# Designing a minibinder for Alba

The target is the archaeal DNA/RNA-binding protein Alba.

Target sequence: MDVEHAKKEKVSKNSENTVFVGNKPLMSYVTSTVMQLKTVPEVTIKARGKFISKAVDITEVIRKRFLKEQIPEIKEIKIGTEEYSQDSRQIKVSTIDIILANRA

Starting binder: NRMTEAEAVAFLREQAPKLAEVVPEEMAQEFRAVHLRFHKRFGGRIPAEWFKKNVRELVEKYKEYAREMEAEEEGEEAAQ

The two are predicted to dock like this:
């Protein structure tokens, strides 16, 4: 398994190309995503649980109101479940990854 | 000719009054915070002029967005 070569690209790009949706104002995530798209070909908007609808809102604001001249493509939408332990309890939460990519 | 964190803070403070005339103060403060976080992550790998140019462009986009939202609110109120 050629882990080091493939992992180098994955490790170096994951946190830089991902916007994690939380409690900040919607425009914080819009701005962060737009700025990152100026440096990388694609950005992932990642959200968990109650923030999933907010991730969709962020995507729509970017594509319909902010980048109207060069609308980024929704390359992929992935949904899933993450599990983690909190206070010795196993918690499951729904997730979404929305991958926005520049055309050209 | 990269921009230091102190220089980024100073530059962003120059942009804030331009935004505050058009958007709520909370939005102007968040704009500044987002760009400082961006600079912390990427500032060592981007030219200072690139950062300034793109921030200025987003200031104009924010103003445009704010005016669009205000016009939509006025239109909805008038329709009622």
């Amino acid at each position: 398994m050629d882990v080091e070569h493939a992992k180098k690209e994955k490790v170096s790009k994951n946190s830089e190309n991902t916007v994690f949706v939380g409690n900040k104002p919607l425009m914080s995530y819009v701005t962060s995503t737009v700025m990152q798209l100026k440096t990388v070909p694609e950005v992932t908007i990642k959200a968990r649980g109650k923030f999933i609808s907010k991730a969709v809102d962020i995507t729509e604001v970017i594509r319909k109101r902010f980048l109207k001249e060069q609308i980024p493509e929704i390359k992929e939408i992935k949904i899933g479940t993450e599990e983690y332990s909190q206070d010795s309890r196993q918690i499951k939460v729904s997730t979404i990854d929305i991958i926005l990519a520049n055309r050209a | 000719n990269r921009m230091t964190e102190a220089e980024a803070v100073a530059f962003l403070r120059e942009q804030a009054p331009k935004l505050a005339e058009v958007v709520p103060e909370e939005m102007a403060q968040e704009f500044r915070a987002v760009h400082l976080r961006f600079h912390k992550r990427f500032g060592g790998r981007i030219p200072a002029e690139w950062f300034k140019k793109n921030v200025r462009e987003l200031v104009e986009k924010y103003k445009e967005y704010a005016r669009e939202m205000e016009a939509e609110e006025e239109g909805e109120e008038a329709a009622q």

Every structure and binding outcome here is a computed prediction, and none has been measured experimentally.

## Design 1: F38Q and F42R

What happens when two phenylalanines in the binder's helix 2 turn polar?

Prediction: The design comes out behind the starting binder, which remains the current lead. Phe38 lay against the target's Met35, Gln36 and Thr39, while Phe42 only grazed Glu16 and Gln36. The variant has no reliable pose. Lost hydrophobic packing is a plausible cause, though neither edit is tested alone.

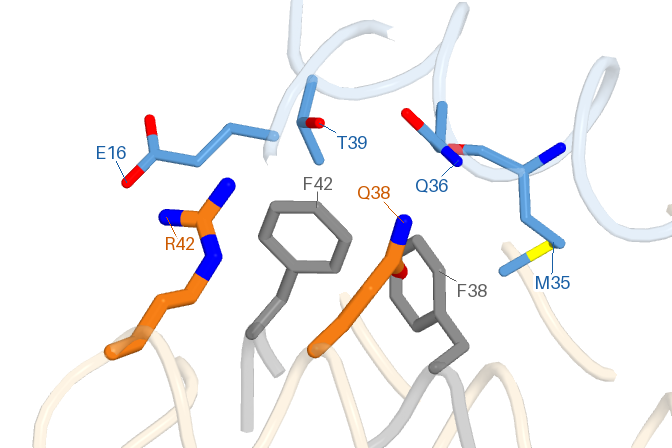
F38Q and F42R near target Glu16, Met35, Gln36 and Thr39, with old side chains gray, new ones orange and target residues blue. In every panel, a dashed line is a polar contact in that particular model; some don't hold up in repeat predictions, and the text doesn't count them.

## Design 2: H35E

How does an acid fare at this helix 2 position?

Prediction: Predicted affinity is much lower. His35 rested on the target's Met35, and with glutamate the binder cannot be placed confidently. Burying a charge against methionine is probably costly.

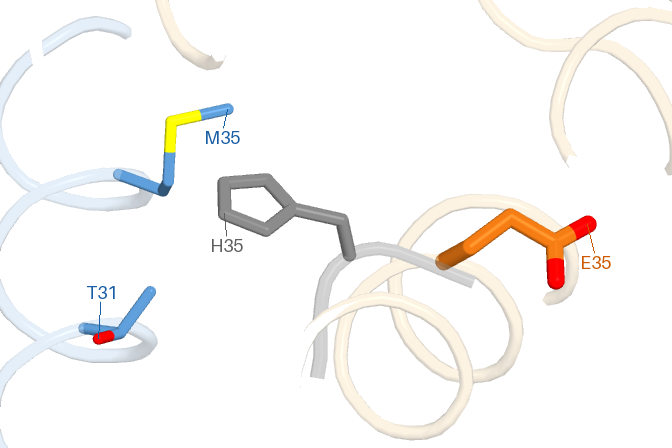
H35E, overlaid on the earlier pose, near target Thr31 and Met35.

## Design 3: R37Y and R45F

What if aromatic rings replace two helix 2 arginines?

Prediction: This pair falls behind the current lead. Arg37 hydrogen-bonded to the target's Ser28, despite sitting near the like-charged Lys24, and Arg45 brushed Glu16. No dependable pose shows which edit is responsible.

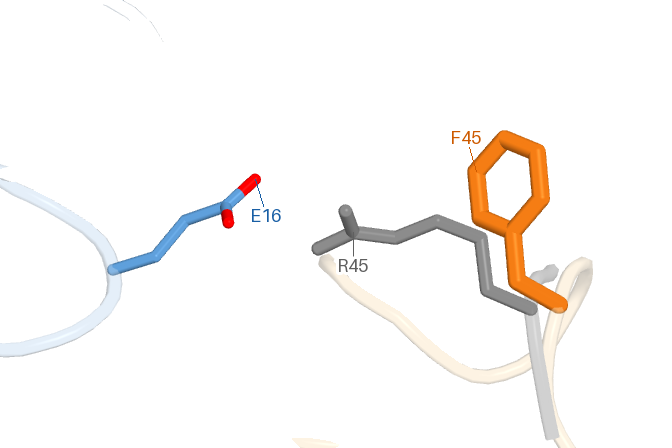
R45F, overlaid on the earlier pose, near target Glu16.

## Design 4: N54K

What does lysine do at this helix 3 position?

Prediction: The design comes out far behind. Asn54 packed against the target's Met35 and Lys38 and hydrogen-bonded to the latter. The new pose is uncertain, but lysine would plausibly repel Lys38.

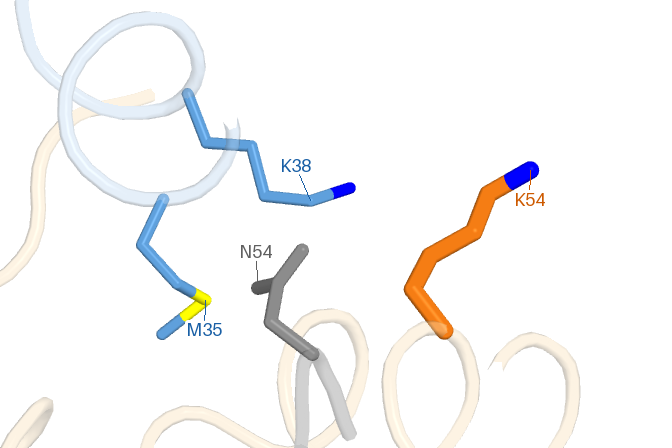
N54K, overlaid on the earlier pose, near target Met35 and Lys38.

## Design 5: N54R

How does arginine compare at the same position?

Prediction: Again, predicted affinity is much lower. Asn54's hydrogen bond and packing give way to an unresolved pose. Both edits suggest that a long, positive side chain fits poorly beside the target's Lys38.

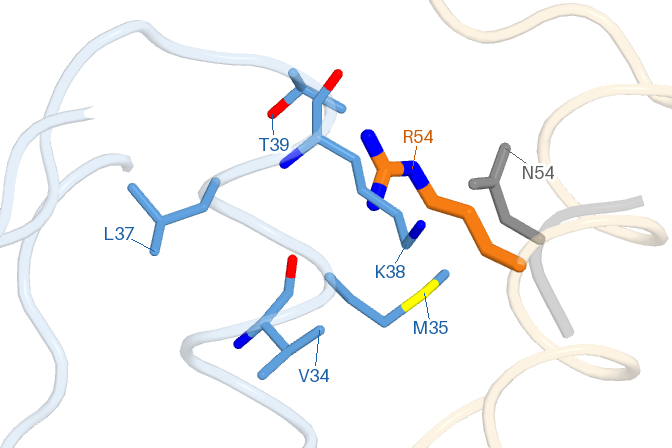
N54R, overlaid on the earlier pose, near target Val34, Met35, Leu37, Lys38 and Thr39.

## Design 6: K61N

What follows from shortening this helix 3 lysine to asparagine?

Prediction: The variant comes out behind. Lys61 lay along the target's Phe66 and hydrogen-bonded to its backbone. Asparagine may lack the reach for this, though the pose is too uncertain to tell.

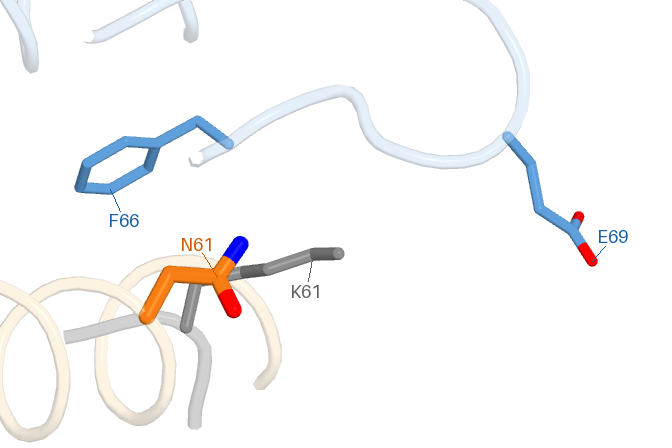
K61N near target Phe66 and Glu69.

## Design 7: E30D and V34T

What do a shorter acid and an added hydroxyl do in helix 2?

Prediction: Predicted affinity is higher, and this becomes the current lead. Asp30 keeps Glu30's contact with the target's Pro25 and hydrogen bond to Ser28, but no longer packs against Ser28. Val34 touched target Ser28, Thr31 and Ser32; Thr34 stays against Ser32 and hydrogen-bonds to Ser28.

The binder's Phe31 and His35 gain packing on target Thr31, while its Lys61 and Tyr62 lose hydrogen bonds. Threonine may suit this hydroxyl-rich patch, but the credit belongs to the pair.

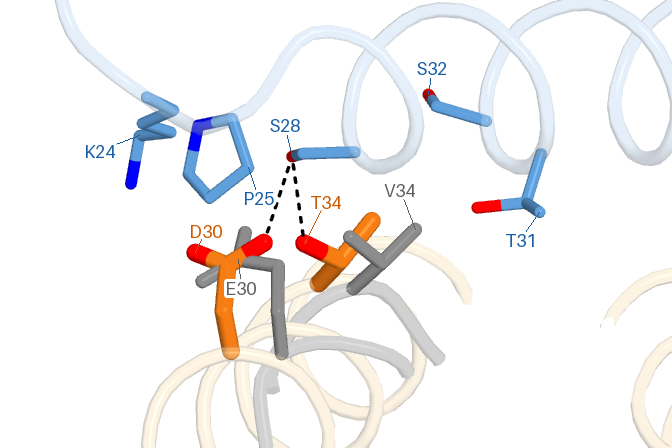
E30D and V34T near target Lys24, Pro25, Ser28, Thr31 and Ser32.

## Design 8: W50Y and E72D

How do a smaller ring and a shorter acid fare in helix 3?

Prediction: They land far behind the current lead. Trp50 covered the target's Lys38 and Thr39; Tyr50 retains Lys38, hydrogen-bonding to its backbone, but leaves Thr39. Asp72 drops Glu72's salt bridge to target Arg65.

The binder's Asn54 also loses its hydrogen bond to Lys38, and Glu68 its salt bridge to Lys68, although Lys61 regains its backbone bond. Reduced reach at either edited position could be responsible.

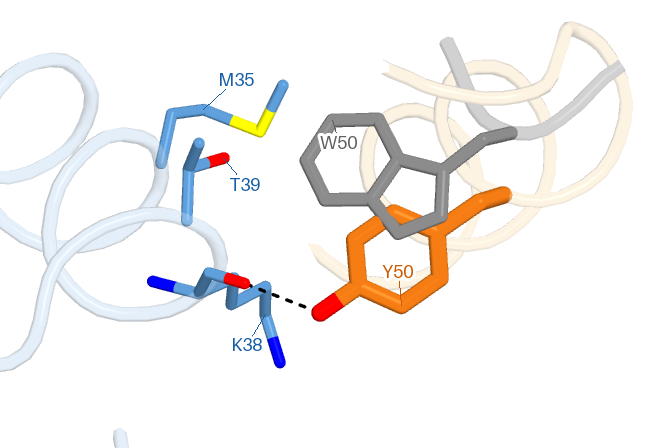
W50Y near target Met35, Lys38 and Thr39.

## Design 9: Y65R

What if arginine replaces this helix 3 tyrosine?

Prediction: Predicted affinity drops sharply. Tyr65 nestled among the target's Met27, Val61, Arg65 and Phe66, and the arginine keeps only the last two. The binder's Phe31 also leaves target Thr31. This largely hydrophobic patch seems to prefer a ring, particularly over a charge matching that of target Arg65.

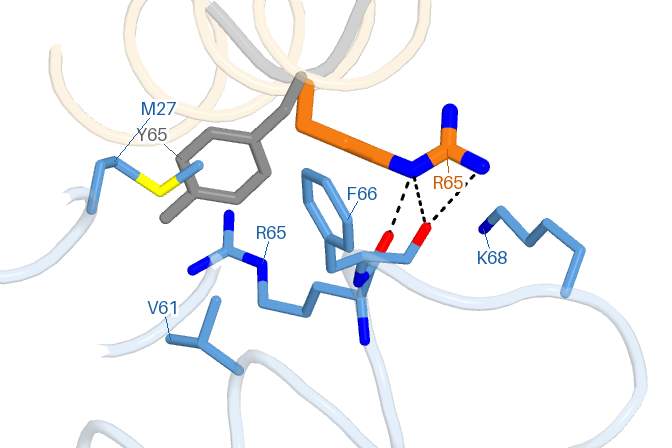
Y65R near target Met27, Val61, Arg65, Phe66 and Lys68.

## Design 10: I46M

What does methionine do in the loop between helices 2 and 3?

Prediction: Predicted affinity is about the same, so the current lead stays. Ile46 scarcely reached the target's Thr39, and Met46 makes no lasting contact. The binder's Phe42 slips off target Gln36 at little apparent cost.

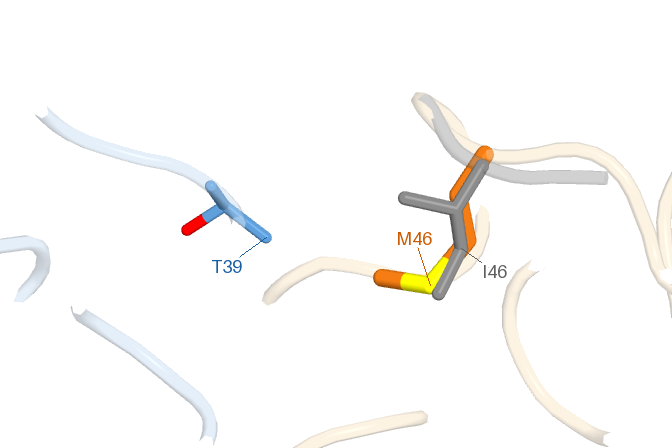
I46M near target Thr39.

## Design 11: F42T and Y65D

What happens when rings in helices 2 and 3 become small polar groups?

Prediction: The design comes out far behind. Phe42 touched the target's Gln36, Tyr65 filled the patch around Met27 and Phe66, and no trustworthy pose remains. Design 9 makes the missing tyrosine a likely cause, but F42T may contribute.

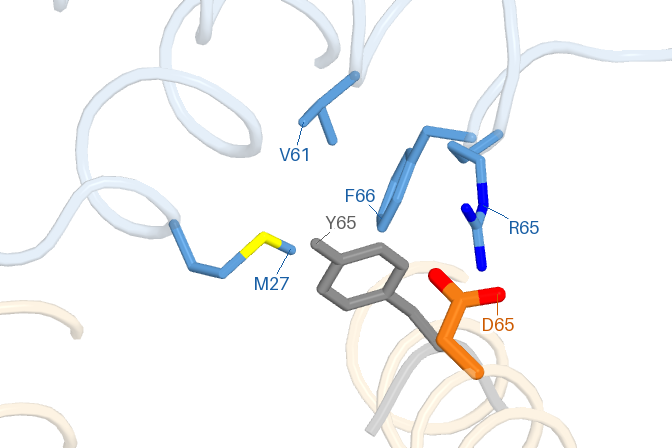
Y65D, overlaid on the earlier pose, near target Met27, Val61, Arg65 and Phe66.

## Design 12: D30E and K61G

What if glutamate returns to helix 2 while glycine enters helix 3?

Prediction: Predicted affinity is much lower. Asp30 met the target's Pro25 and Ser28, while Lys61 packed on Phe66 and formed a salt bridge with Glu69. The variant's placement is unreliable. Glycine removes a side chain and can destabilize a helix, though its effect is not separated from D30E's.

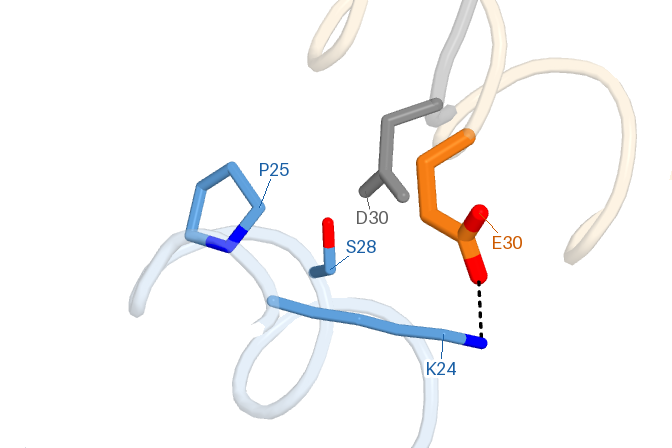
D30E near target Lys24, Pro25 and Ser28.

## Design 13: R37A

How does trimming this helix 2 arginine to alanine work out?

Prediction: It comes out ahead and becomes the current lead. Arg37, no longer bonded to the target's Ser28, still sat near the positive Lys24. Ala37 makes no steady contact, so relief of repulsion probably explains the gain. Design 3 also removed this charge, but added bulk and a second edit while the Ser28 bond still existed.

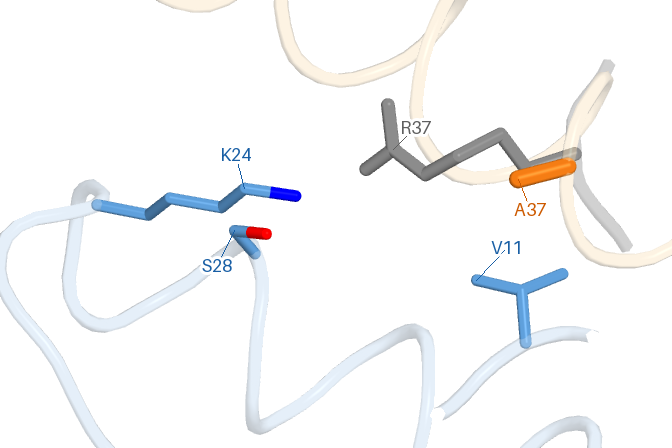
R37A near target Val11, Lys24 and Ser28.

## Design 14: E68F

What does a ring do in place of this helix 3 glutamate?

Prediction: Predicted affinity is lower. Glu68 formed salt bridges with the target's Arg65 and Lys68, whereas Phe68 merely leans on Arg65. The binder's Glu72 loses its bridge to Arg65 too, though Lys61 regains its backbone bond to Phe66. This basic patch appears to favor acids.

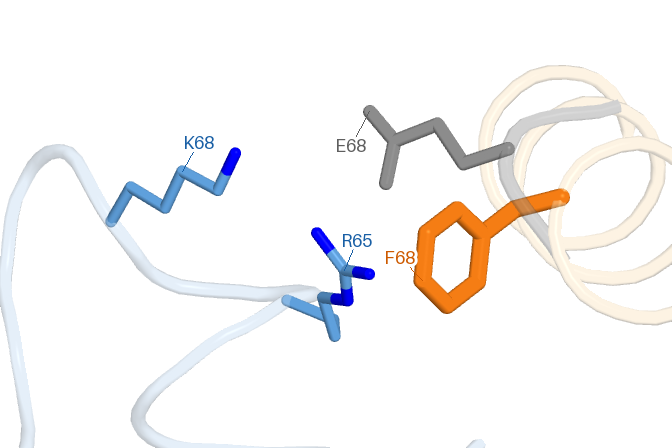
E68F near target Arg65 and Lys68.

## Design 15: R41K

What comes of exchanging one basic residue for another in helix 2?

Prediction: The design is roughly level with the current lead and is not kept. Arg41 skimmed the target's Ser15, while Lys41 packs against Glu16 and hydrogen-bonds to its backbone. These loop contacts apparently add little.

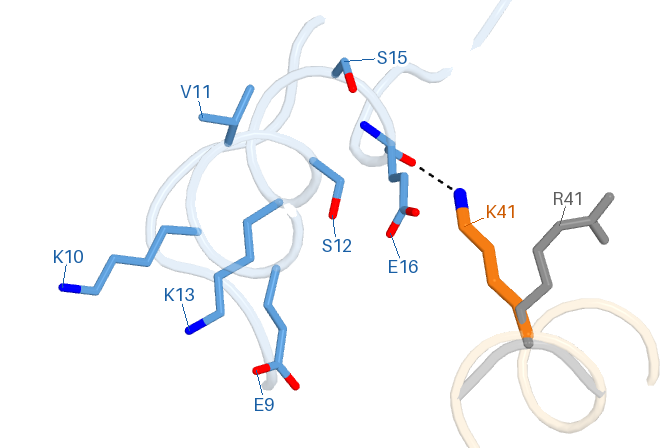
R41K beside the target stretch from Glu9 to Glu16.

## Design 16: H35S and R41S

How do two serines fare in helix 2?

Prediction: The pair comes out behind. Ser35 still touches the target's Met35 but loses His35's packing and hydrogen bond with Thr31. Position 41 trades a faint contact with target Ser15 for one with Lys10.

The binder's Phe51 and Asn54 also come off Met35, despite new packing by Asp30, Thr34 and Phe42. Looser packing around Met35 may explain the decline, though the edits are not separated.

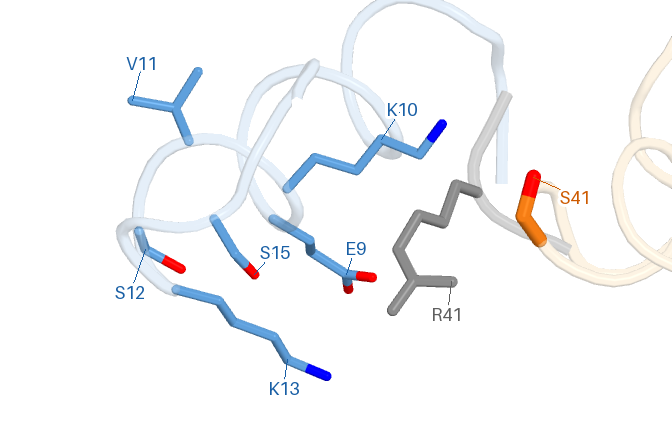
R41S near target Glu9, Lys10, Val11, Ser12, Lys13 and Ser15.

## Design 17: E70N

What does neutralizing this helix 3 glutamate do?

Prediction: Predicted affinity is higher, making this the current lead. Neither Glu70 nor Asn70 contacts the target steadily. The binder's Lys61 gains packing on target Leu67 and its Phe42 leaves Gln36, but these shifts do not clearly explain the result.

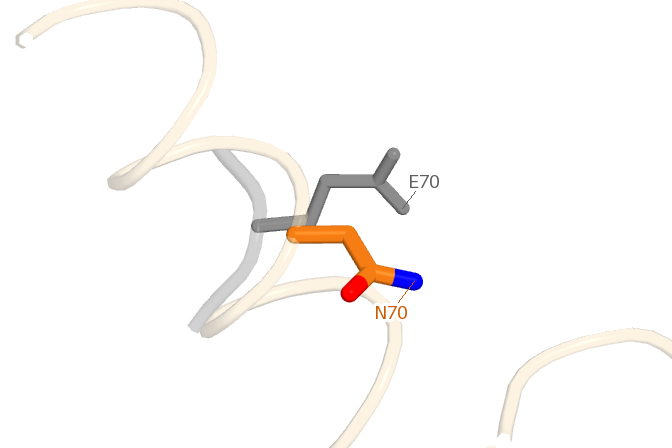
E70N, with the old binder overlaid on the new pose and no target residue close enough to draw.

## The overall best design

Design 17 carries E30D, V34T, R37A and E70N. It comes out far ahead of the starting binder in the prediction, with a confidently modelled interface.

Final sequence: NRMTEAEAVAFLREQAPKLAEVVPEEMAQDFRATHLAFHKRFGGRIPAEWFKKNVRELVEKYKEYAREMNAEEEGEEAAQ

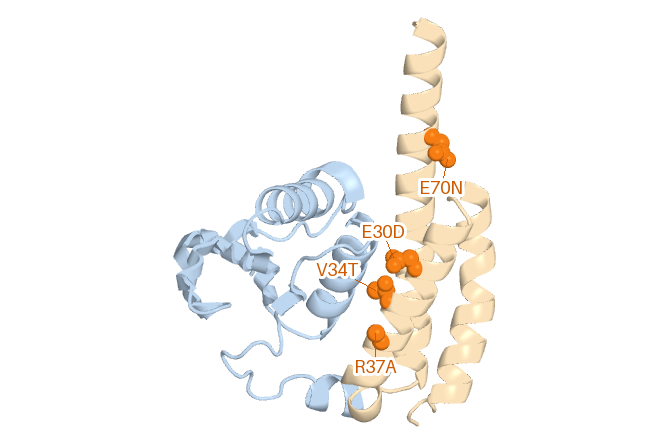
The final complex, with the target pale blue, the binder pale orange and side chains that differ from the start as orange spheres.

## What Alba wants from a binder

The predictions favor hydrophobic cover for two target patches. The binder's His35, Phe38, Trp50, Phe51, Asn54 and Leu58 surround target Met35. Its Leu58, Lys61, Tyr62 and Tyr65 cover target Phe66, with both tyrosines also reaching Met27. Several of these roles rest on modelled contacts alone, but single edits support histidine at 35, neutral asparagine at 54, a long side chain at 61 and a ring at 65.

Around these patches, the predictions favor matched polar groups: binder Asp30 and Thr34 together near target Pro25 and Ser28, and acids at binder positions 57, 68 and 72 facing target Lys38, Lys68 and Arg65. Small, neutral alanine suits position 37, and asparagine is favored at 70 for unclear reasons. Positions 41 and 46 tolerate conservative swaps.

The predictions argue against an acid at binder position 35, positive charge at 37, 54 or 65, and giving up the salt bridges at 68.